Q: The target is ribonuclease P protein component 1 from Euryarchaeota: MSARKILAVLRSGIIGKEVEVLASPDPSLIGVRGEVIDETRKTLKILRGSKAVVLAKENVVLLIDGLRVDGKLLLGRPEERLKKRYRI

The starting nanobody is: QVQLVESGGGLVQAGGSLRLSCTASGYLSSLDLAAWYRQAPGKERELVAAILRNGAAAYADSVKGRFTISRDNTKNTVSLQMDSLKPEDTAVYYCNAIRTSDDPPDDEEFWGQGTQVTVSS

Predicted complex (target, then binder):
């Protein structure tokens, strides 16, 4: 895992990527795999077979393209996460 | 240009703690990703921890639970708190930061010169 790989994930978004839940406060979600079909500021929707599962980004750790990604890193939309009004 | 200067390295007994600090000469708020890497003798440089502008962090599995990365944009610093240190944490630690561009080939990456951390048994 490298900082440049993290940036690539943040920029491209993850719709269409296969993900696996590595950690969650809801143990029934751990190990769930699916393709990301929608992404909001705070949630991901993944398709597992024919059923959609909604994940709260802030609560999960995901495997994406071989990277262990804290879902907090994905908060916001892709176009916002690196492009922002600088508050400072 | 941005310069990164590390401090806080040194010699420590196993089980001890150190706090590394990295001060940016420019505006840290313009740096979208900051990170700590380490390189032990004979090994490849590896990511230890990374932190986004919004405070979200990621950690290597080998240090999760023991190390905490933080950033303070008003003080222009990125810090690495290292607790429960082990001999295998012995390495040169490097501060790294990236200023992203709307055109990704124009991203700017900055590196510090490194600070030695030595953990004795």
């Amino acid at each position: 895992m490298s900082a440049r790989k993290i940036l690539a994930v943040l920029r491209s978004g993850i719709i269409g990527k296969e993900v696996e839940v590595l950690a969650s406060p809801d143990p029934s979600l751990i190990g769930v795999r699916g393709e990301v079909i929608d992404e909001t500021r705070k949630t991901l929707k993944i398709l597992r077979g024919s059923k959609a599962v909604v994940l709260a980004k802030e609560n999960v750790v995901l495997l994406i393209d071989g990277l262990r990604v804290d879902g907090k890193l994905l908060l916001g939309r892709p176009e916002e996460r690196l492009k922002k009004r600088y508050r400072i | 240009q941005v310069q990164l200067v590390e401090s806080g390295g040194g010699l420590v007994q196993a089980g001890g703690s150190l706090r590394l600090s990295c001060t940016a000469s420019g505006y840290l708020s313009s740096l979208d990703l900051a990170a700590w890497y380490r390189q032990a003798p004979g090994k490849e440089r590896e990511l230890v921890a990374a932190i986004l502008r919004n405070g979200a962090a990621a950690y290597a599995d080998s240090v999760k639970g023991r190390f905490t990365i933080s950033r303070d944009n008003t003080k222009n610093t990125v810090s690495l708190q290292m607790d429960s240190l082990k001999p295998e944490d012995t390495a040169v630690y490097y501060c790294n930061a990236i200023r992203t561009s709307d055109d990704p080939p124009d991203d700017e990456e900055f590196w510090g010169q490194g600070t030695q951390v030595t953990v004795s048994s």

A: Every structure and effect on binding described here is a computed prediction, not a laboratory measurement.

Q: Numbering each chain sequentially, true or false: the nanobody replacements D32Y and T100N together weaken binding?

A: True, predicted binding is far weaker. In the starting design, D32 in CDR1 only grazes target L82, while T100 in CDR3 rests against target L7, R11 and L82. The mutant has no reliable placement on the target, and neither replacement can be blamed alone.

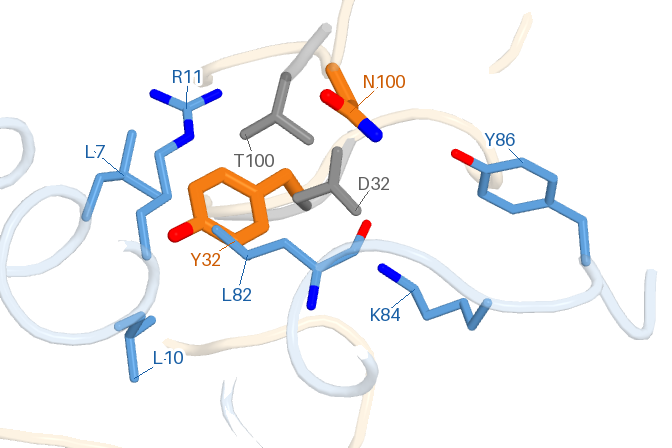
D32Y and T100N overlaid on the earlier pose near target L7, R11 and L82, with old side chains gray, new ones orange and target residues blue. These views use one predicted model apiece and draw its polar contacts as dashes; the discussion ignores those that don't recur across predictions.

Q: Following R53K and A57T, how does the binder compare with the start?

A: It is predicted to bind far better and becomes the working design. In CDR2, R53 sits near the like charge of target K84, whereas K53 has no steady contact, which may relieve repulsion. A57 only brushes target D70 and L73, while T57 hydrogen-bonds to D70, backbone to backbone. In CDR3, T100 leaves target R11, and both it and D102 gain hydrogen bonds to target K84. This mutant cannot divide the credit between its replacements.

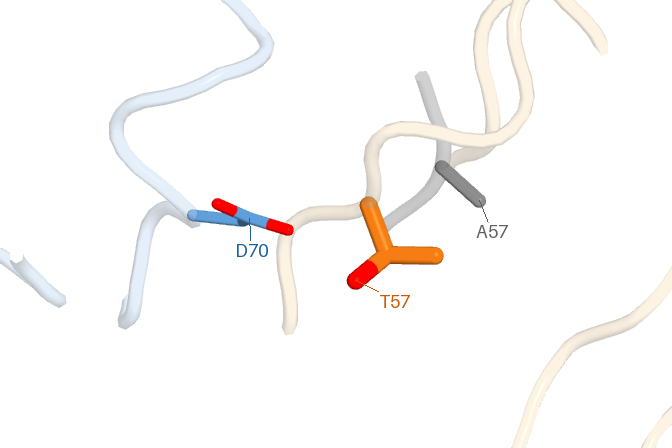
A57T beside target D70.

Q: If L33M is made, is the result a stronger or weaker binder?

A: Much weaker, by prediction. Binder L33 in CDR1 lies against A3 and L7 of a target helix. Methionine keeps both and reaches I6 too, but binder D32 loses a salt bridge to target K84, and T100 loses its hydrogen bonds there. The longer side chain may nudge the loops out of position.

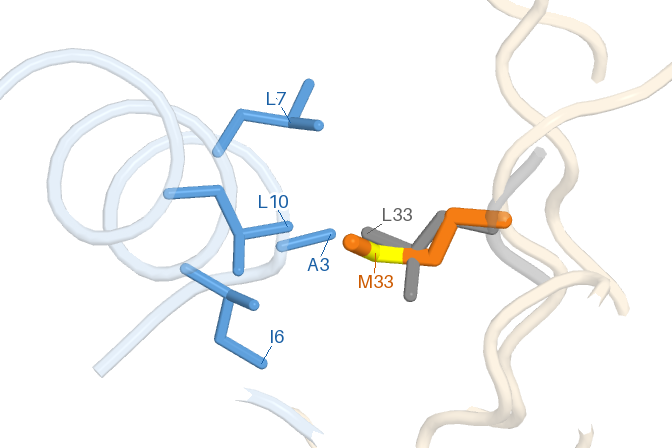
L33M with target A3, I6, L7 and L10.

Q: What do D102G and E109D do to binding?

A: They greatly weaken it in the model. In CDR3, D102 touches target K84 and hydrogen-bonds to its backbone, while E109 forms a salt bridge with target R4. Removing one side chain and shortening the other could cost both links, though the mutant's position is too uncertain to tell.

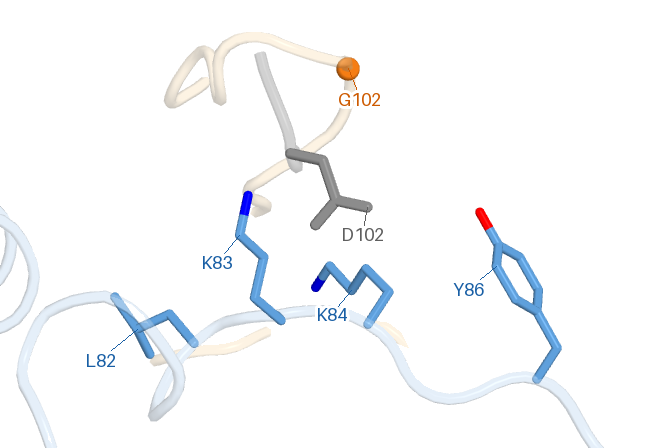
D102G overlaid on the earlier pose near target K83 and K84.

Q: Is P104N a favourable change?

A: No, it is predicted to be highly unfavourable. Binder P104 leans on target R11, and with asparagine no dependable complex emerges. Proline restricts the backbone, so it may also hold CDR3 in shape.

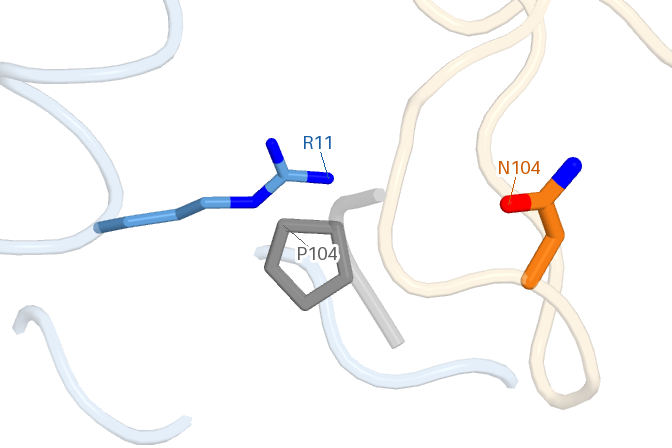
P104N overlaid on the earlier pose near target R11.

Q: Is binding gained or reduced with Y59F?

A: Neither; predicted binding is about the same, and the working design keeps Y59. Either residue at this CDR2 position makes a backbone-to-backbone hydrogen bond with target R68, which suggests the hydroxyl is dispensable.

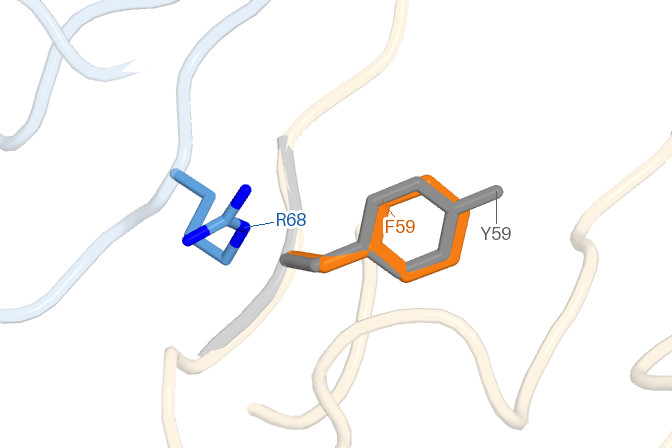
Y59F beside target R68.

Q: True or false: L33Y with T100R makes a weaker binder?

A: True, far weaker in the prediction. Binder L33 and T100 normally meet target A3, L7 and K84, but this mutant docks differently. Y33 lies against target P27 and S28, and R100 hydrogen-bonds to the S28 backbone, close to the like charge of target R48. The larger side chains may not fit the original site.

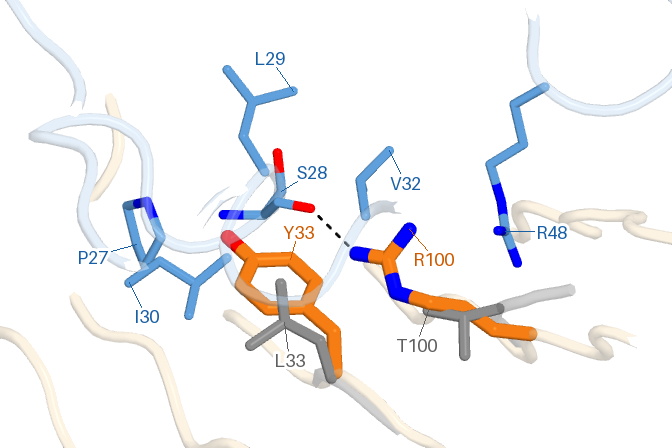
L33Y and T100R near target P27, S28 and R48, with the old binder overlaid on the mutant's pose.

Q: Following D107E, how does the binder compare with the working design?

A: It is expected to bind far worse. D107 in CDR3 forms a salt bridge with target R11. Glutamate keeps the charge, yet the mutant cannot be placed reliably, so side-chain length seems to matter.

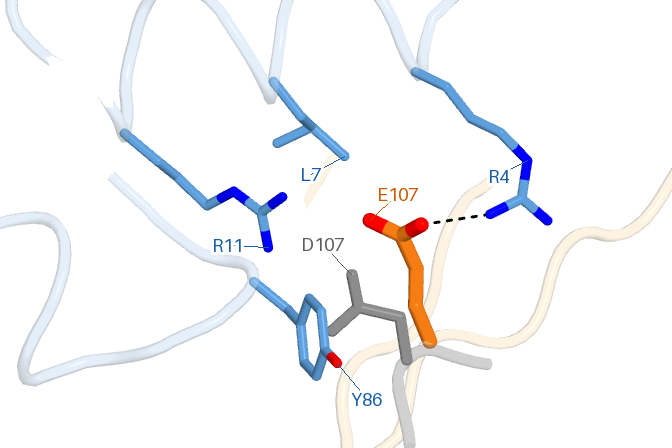
D107E with target R4, L7 and R11.

Q: Would L33Y alone give a stronger or weaker binder?

A: Much weaker, according to the model, with no trustworthy bound arrangement. Tyrosine is therefore harmful even without T100R, perhaps because its ring is too bulky for leucine's place against target A3 and L7.

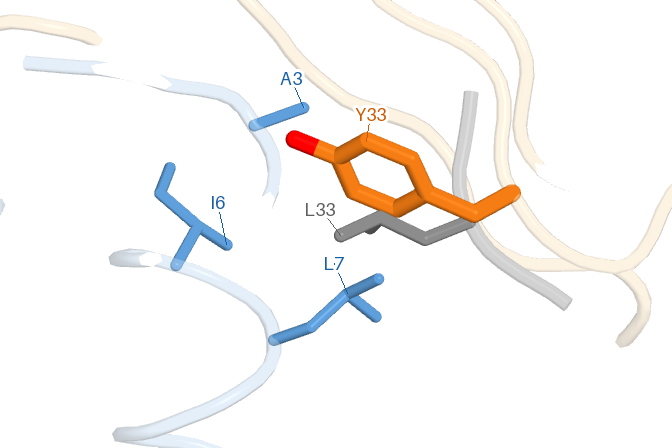
L33Y with target A3, I6 and L7.

Q: What do L52A and I98R do to binding?

A: They sharply weaken predicted binding. L52 in CDR2 contacts target L10 and L73, and I98 in CDR3 contacts target A3 and L7. The mutant's contacts are uncertain, but alanine could leave a gap and arginine could push a charge into a nonpolar patch.

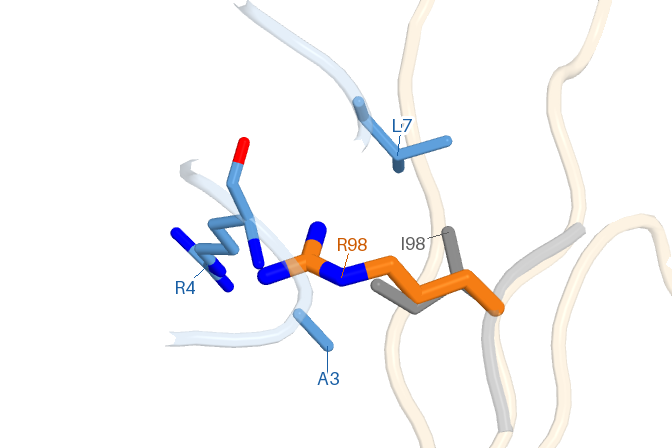
I98R overlaid on the earlier pose near target A3, R4 and L7.

Q: Is I98V with D102S favourable?

A: No, the computed effect is very unfavourable, and no clear docking position remains. Valine offers less surface to target A3 and L7, and serine may not reproduce aspartate's hold on target K84. Either or both could be responsible.

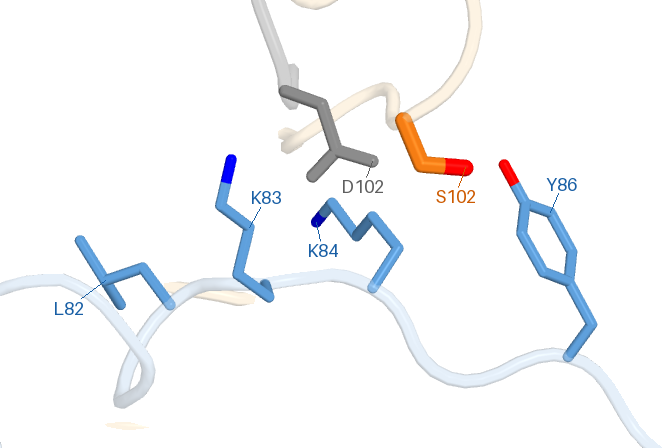
D102S overlaid on the earlier pose near target K83 and K84.

Q: Is binding gained or reduced with L33F and P104A?

A: Greatly reduced, the model predicts, leaving the complex poorly defined. Phenylalanine may crowd target A3 and L7, while alanine removes the proline ring that meets target R11. Their effects cannot be separated here.

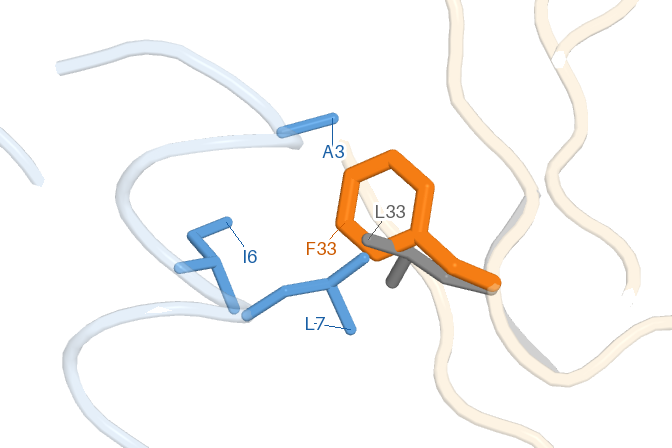
L33F overlaid on the earlier pose near target A3, I6 and L7.

Q: True or false: T57K with E109W weakens binding?

A: True, modelled binding falls steeply. Tryptophan cannot make the salt bridge that binder E109 forms with target R4, and lysine replaces the threonine whose backbone pairs with target D70. The mutant has no convincing placement to show which matters more.

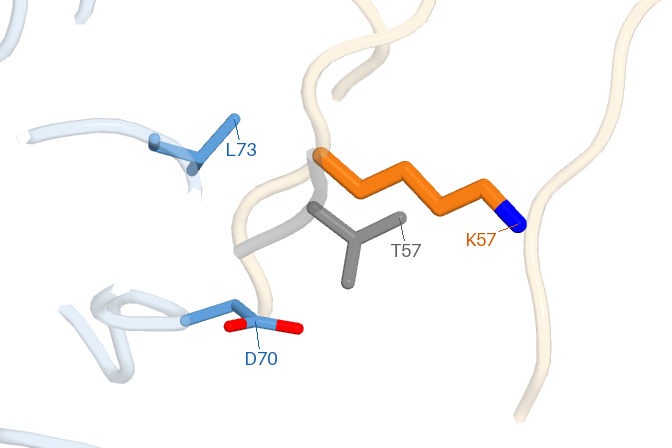
T57K with target D70 and L73.

Q: Following T57A, how does the binder compare with the working design?

A: It is predicted to bind far worse. This reversal isolates binder position 57 and shows that threonine matters with K53 present. Alanine retains the backbone hydrogen bond to target D70, so the contacts do not explain the loss. Threonine's preference for an extended backbone is one possibility.

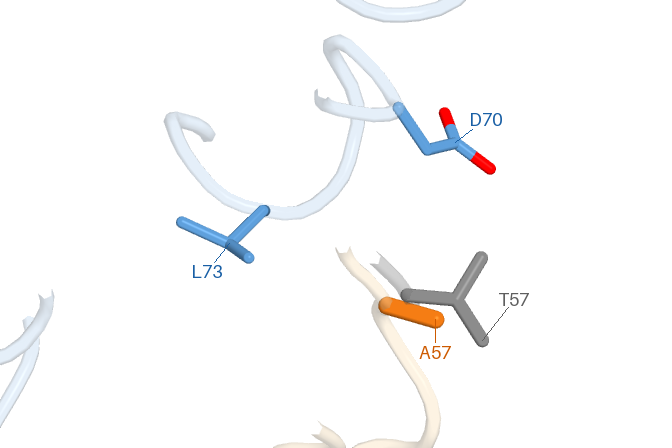
T57A with target D70 and L73.

Q: If A56G is made, is the binder stronger or weaker?

A: Stronger, by prediction, and G56 joins K53 and T57 in the working design. A56 in CDR2 presses against target K72 and L73, which glycine hardly reaches. Meanwhile binder N54 gains a hydrogen bond to the target K72 backbone, I98 meets target R4, and the D102 backbone bonds to target K83. Losing the methyl group may let the loops settle better.

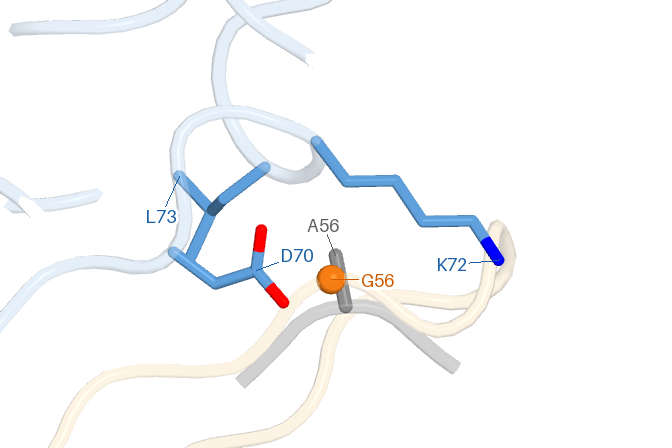
A56G with target D70, K72 and L73.

Q: What does L33K do to binding?

A: It severely weakens predicted binding. In the working design, L33 nestles against target A3, I6 and L7. Lysine yields no reliable complex, plausibly because burying a charge there is costly.

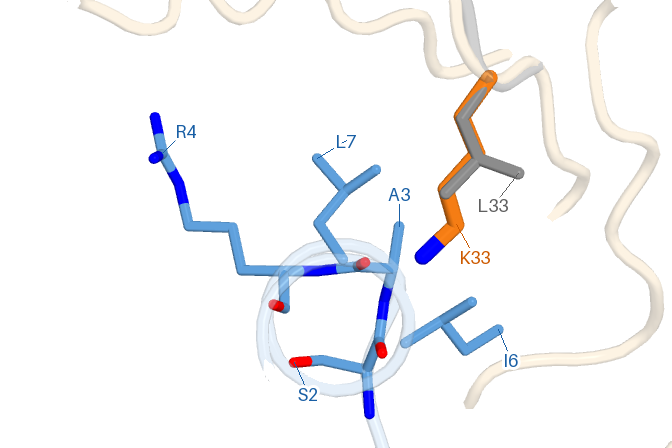
L33K overlaid on the earlier pose near target A3, I6 and L7.

Q: Is G56N with T57N a favourable change?

A: No, it is strongly unfavourable in the model, and the binder shifts. N56 hydrogen-bonds to the backbone of target L75, but N57 loses the pairing with target D70 and only skims K72 and L73. Binder A58 now meets target D70 and L73, and binder K64 forms a salt bridge with D70. These gains apparently cannot offset the losses, which include binder D32's bridge to target K84 and binder L47's contacts with target S2 and L67.

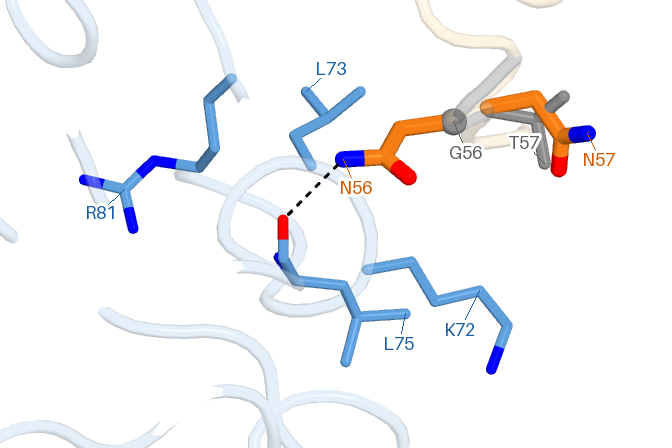
G56N and T57N near target K72, L73 and L75, with the old binder overlaid on the mutant's pose.

Q: Is binding gained or reduced with N54S?

A: Predicted binding is reduced. N54 in CDR2 hydrogen-bonds with target K72, whereas serine makes no lasting contact, perhaps because it is too short. The bond from binder D102's backbone to target K83 also disappears.

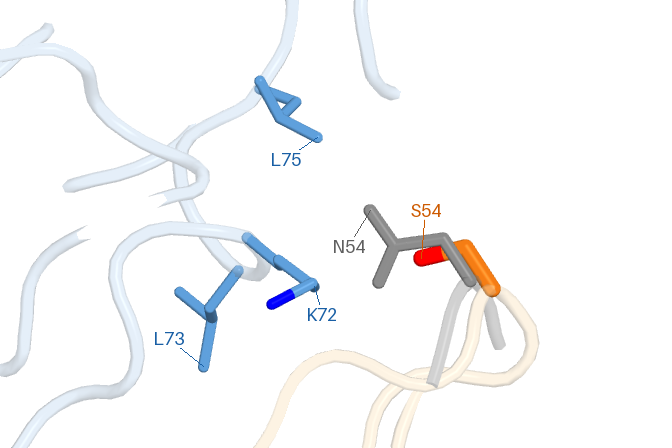
N54S with target K72, L73 and L75.

Q: True or false: T100R alone makes a weaker binder?

A: True, it is expected to be far weaker. Binder T100 touches target L7 and hydrogen-bonds to target K84. The mutant cannot be positioned with confidence, but arginine is probably too long and may be repelled by nearby positive charges.

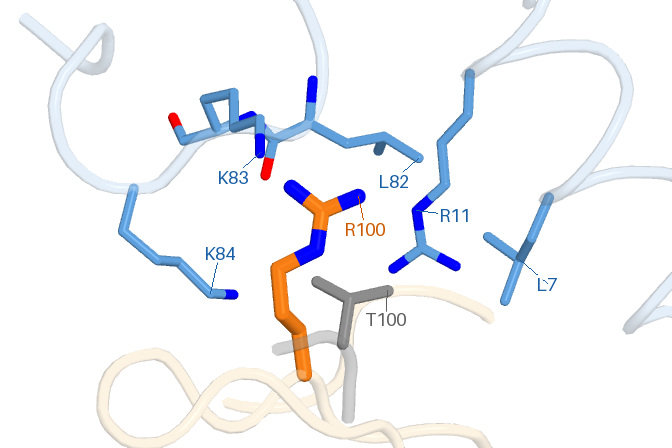
T100R overlaid on the earlier pose near target L7, R11 and K84.

Q: Which design is best overall?

A: The one carrying R53K, A56G and A57T, which has a confidently modelled interface and is predicted to bind far better than the start: QVQLVESGGGLVQAGGSLRLSCTASGYLSSLDLAAWYRQAPGKERELVAAILKNGGTAYADSVKGRFTISRDNTKNTVSLQMDSLKPEDTAVYYCNAIRTSDDPPDDEEFWGQGTQVTVSS

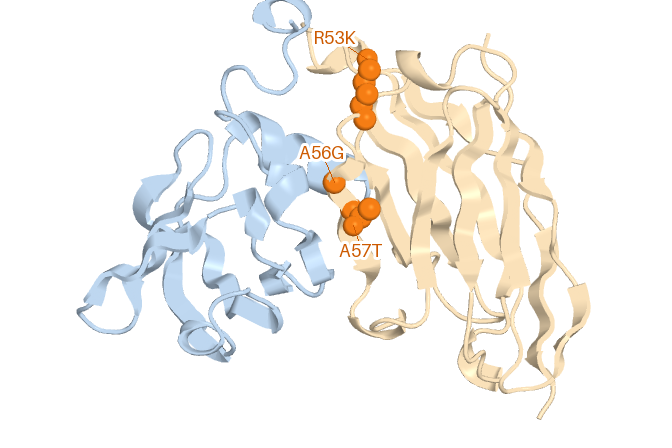
The final complex, with the target pale blue, the binder pale orange and the side chains that differ from the start as orange spheres.

Q: What does this target want from a binder?

A: The predictions favour closely fitted aliphatic side chains against the target helix bearing A3, I6, L7 and L10, supplied by binder L33, L52 and I98. The evidence is clearest for L33, where methionine, tyrosine and lysine each fare badly; the other two change only in paired replacements.

Along target R68 to L73, they favour backbone pairing through binder positions 57 and 59, with threonine at 57 and either tyrosine or phenylalanine at 59, plus glycine at 56 and asparagine at 54.

Around the target's basic residues, the favoured design places acids: E109 at target R4, D107 at R11, D102 at K83 and K84, and D32 at K84 and R87. Only D107 is varied alone, and even glutamate is a poor substitute. The predictions also favour keeping binder T100 and P104, and avoiding extra bulk or positive charge at binder positions 33 and 100.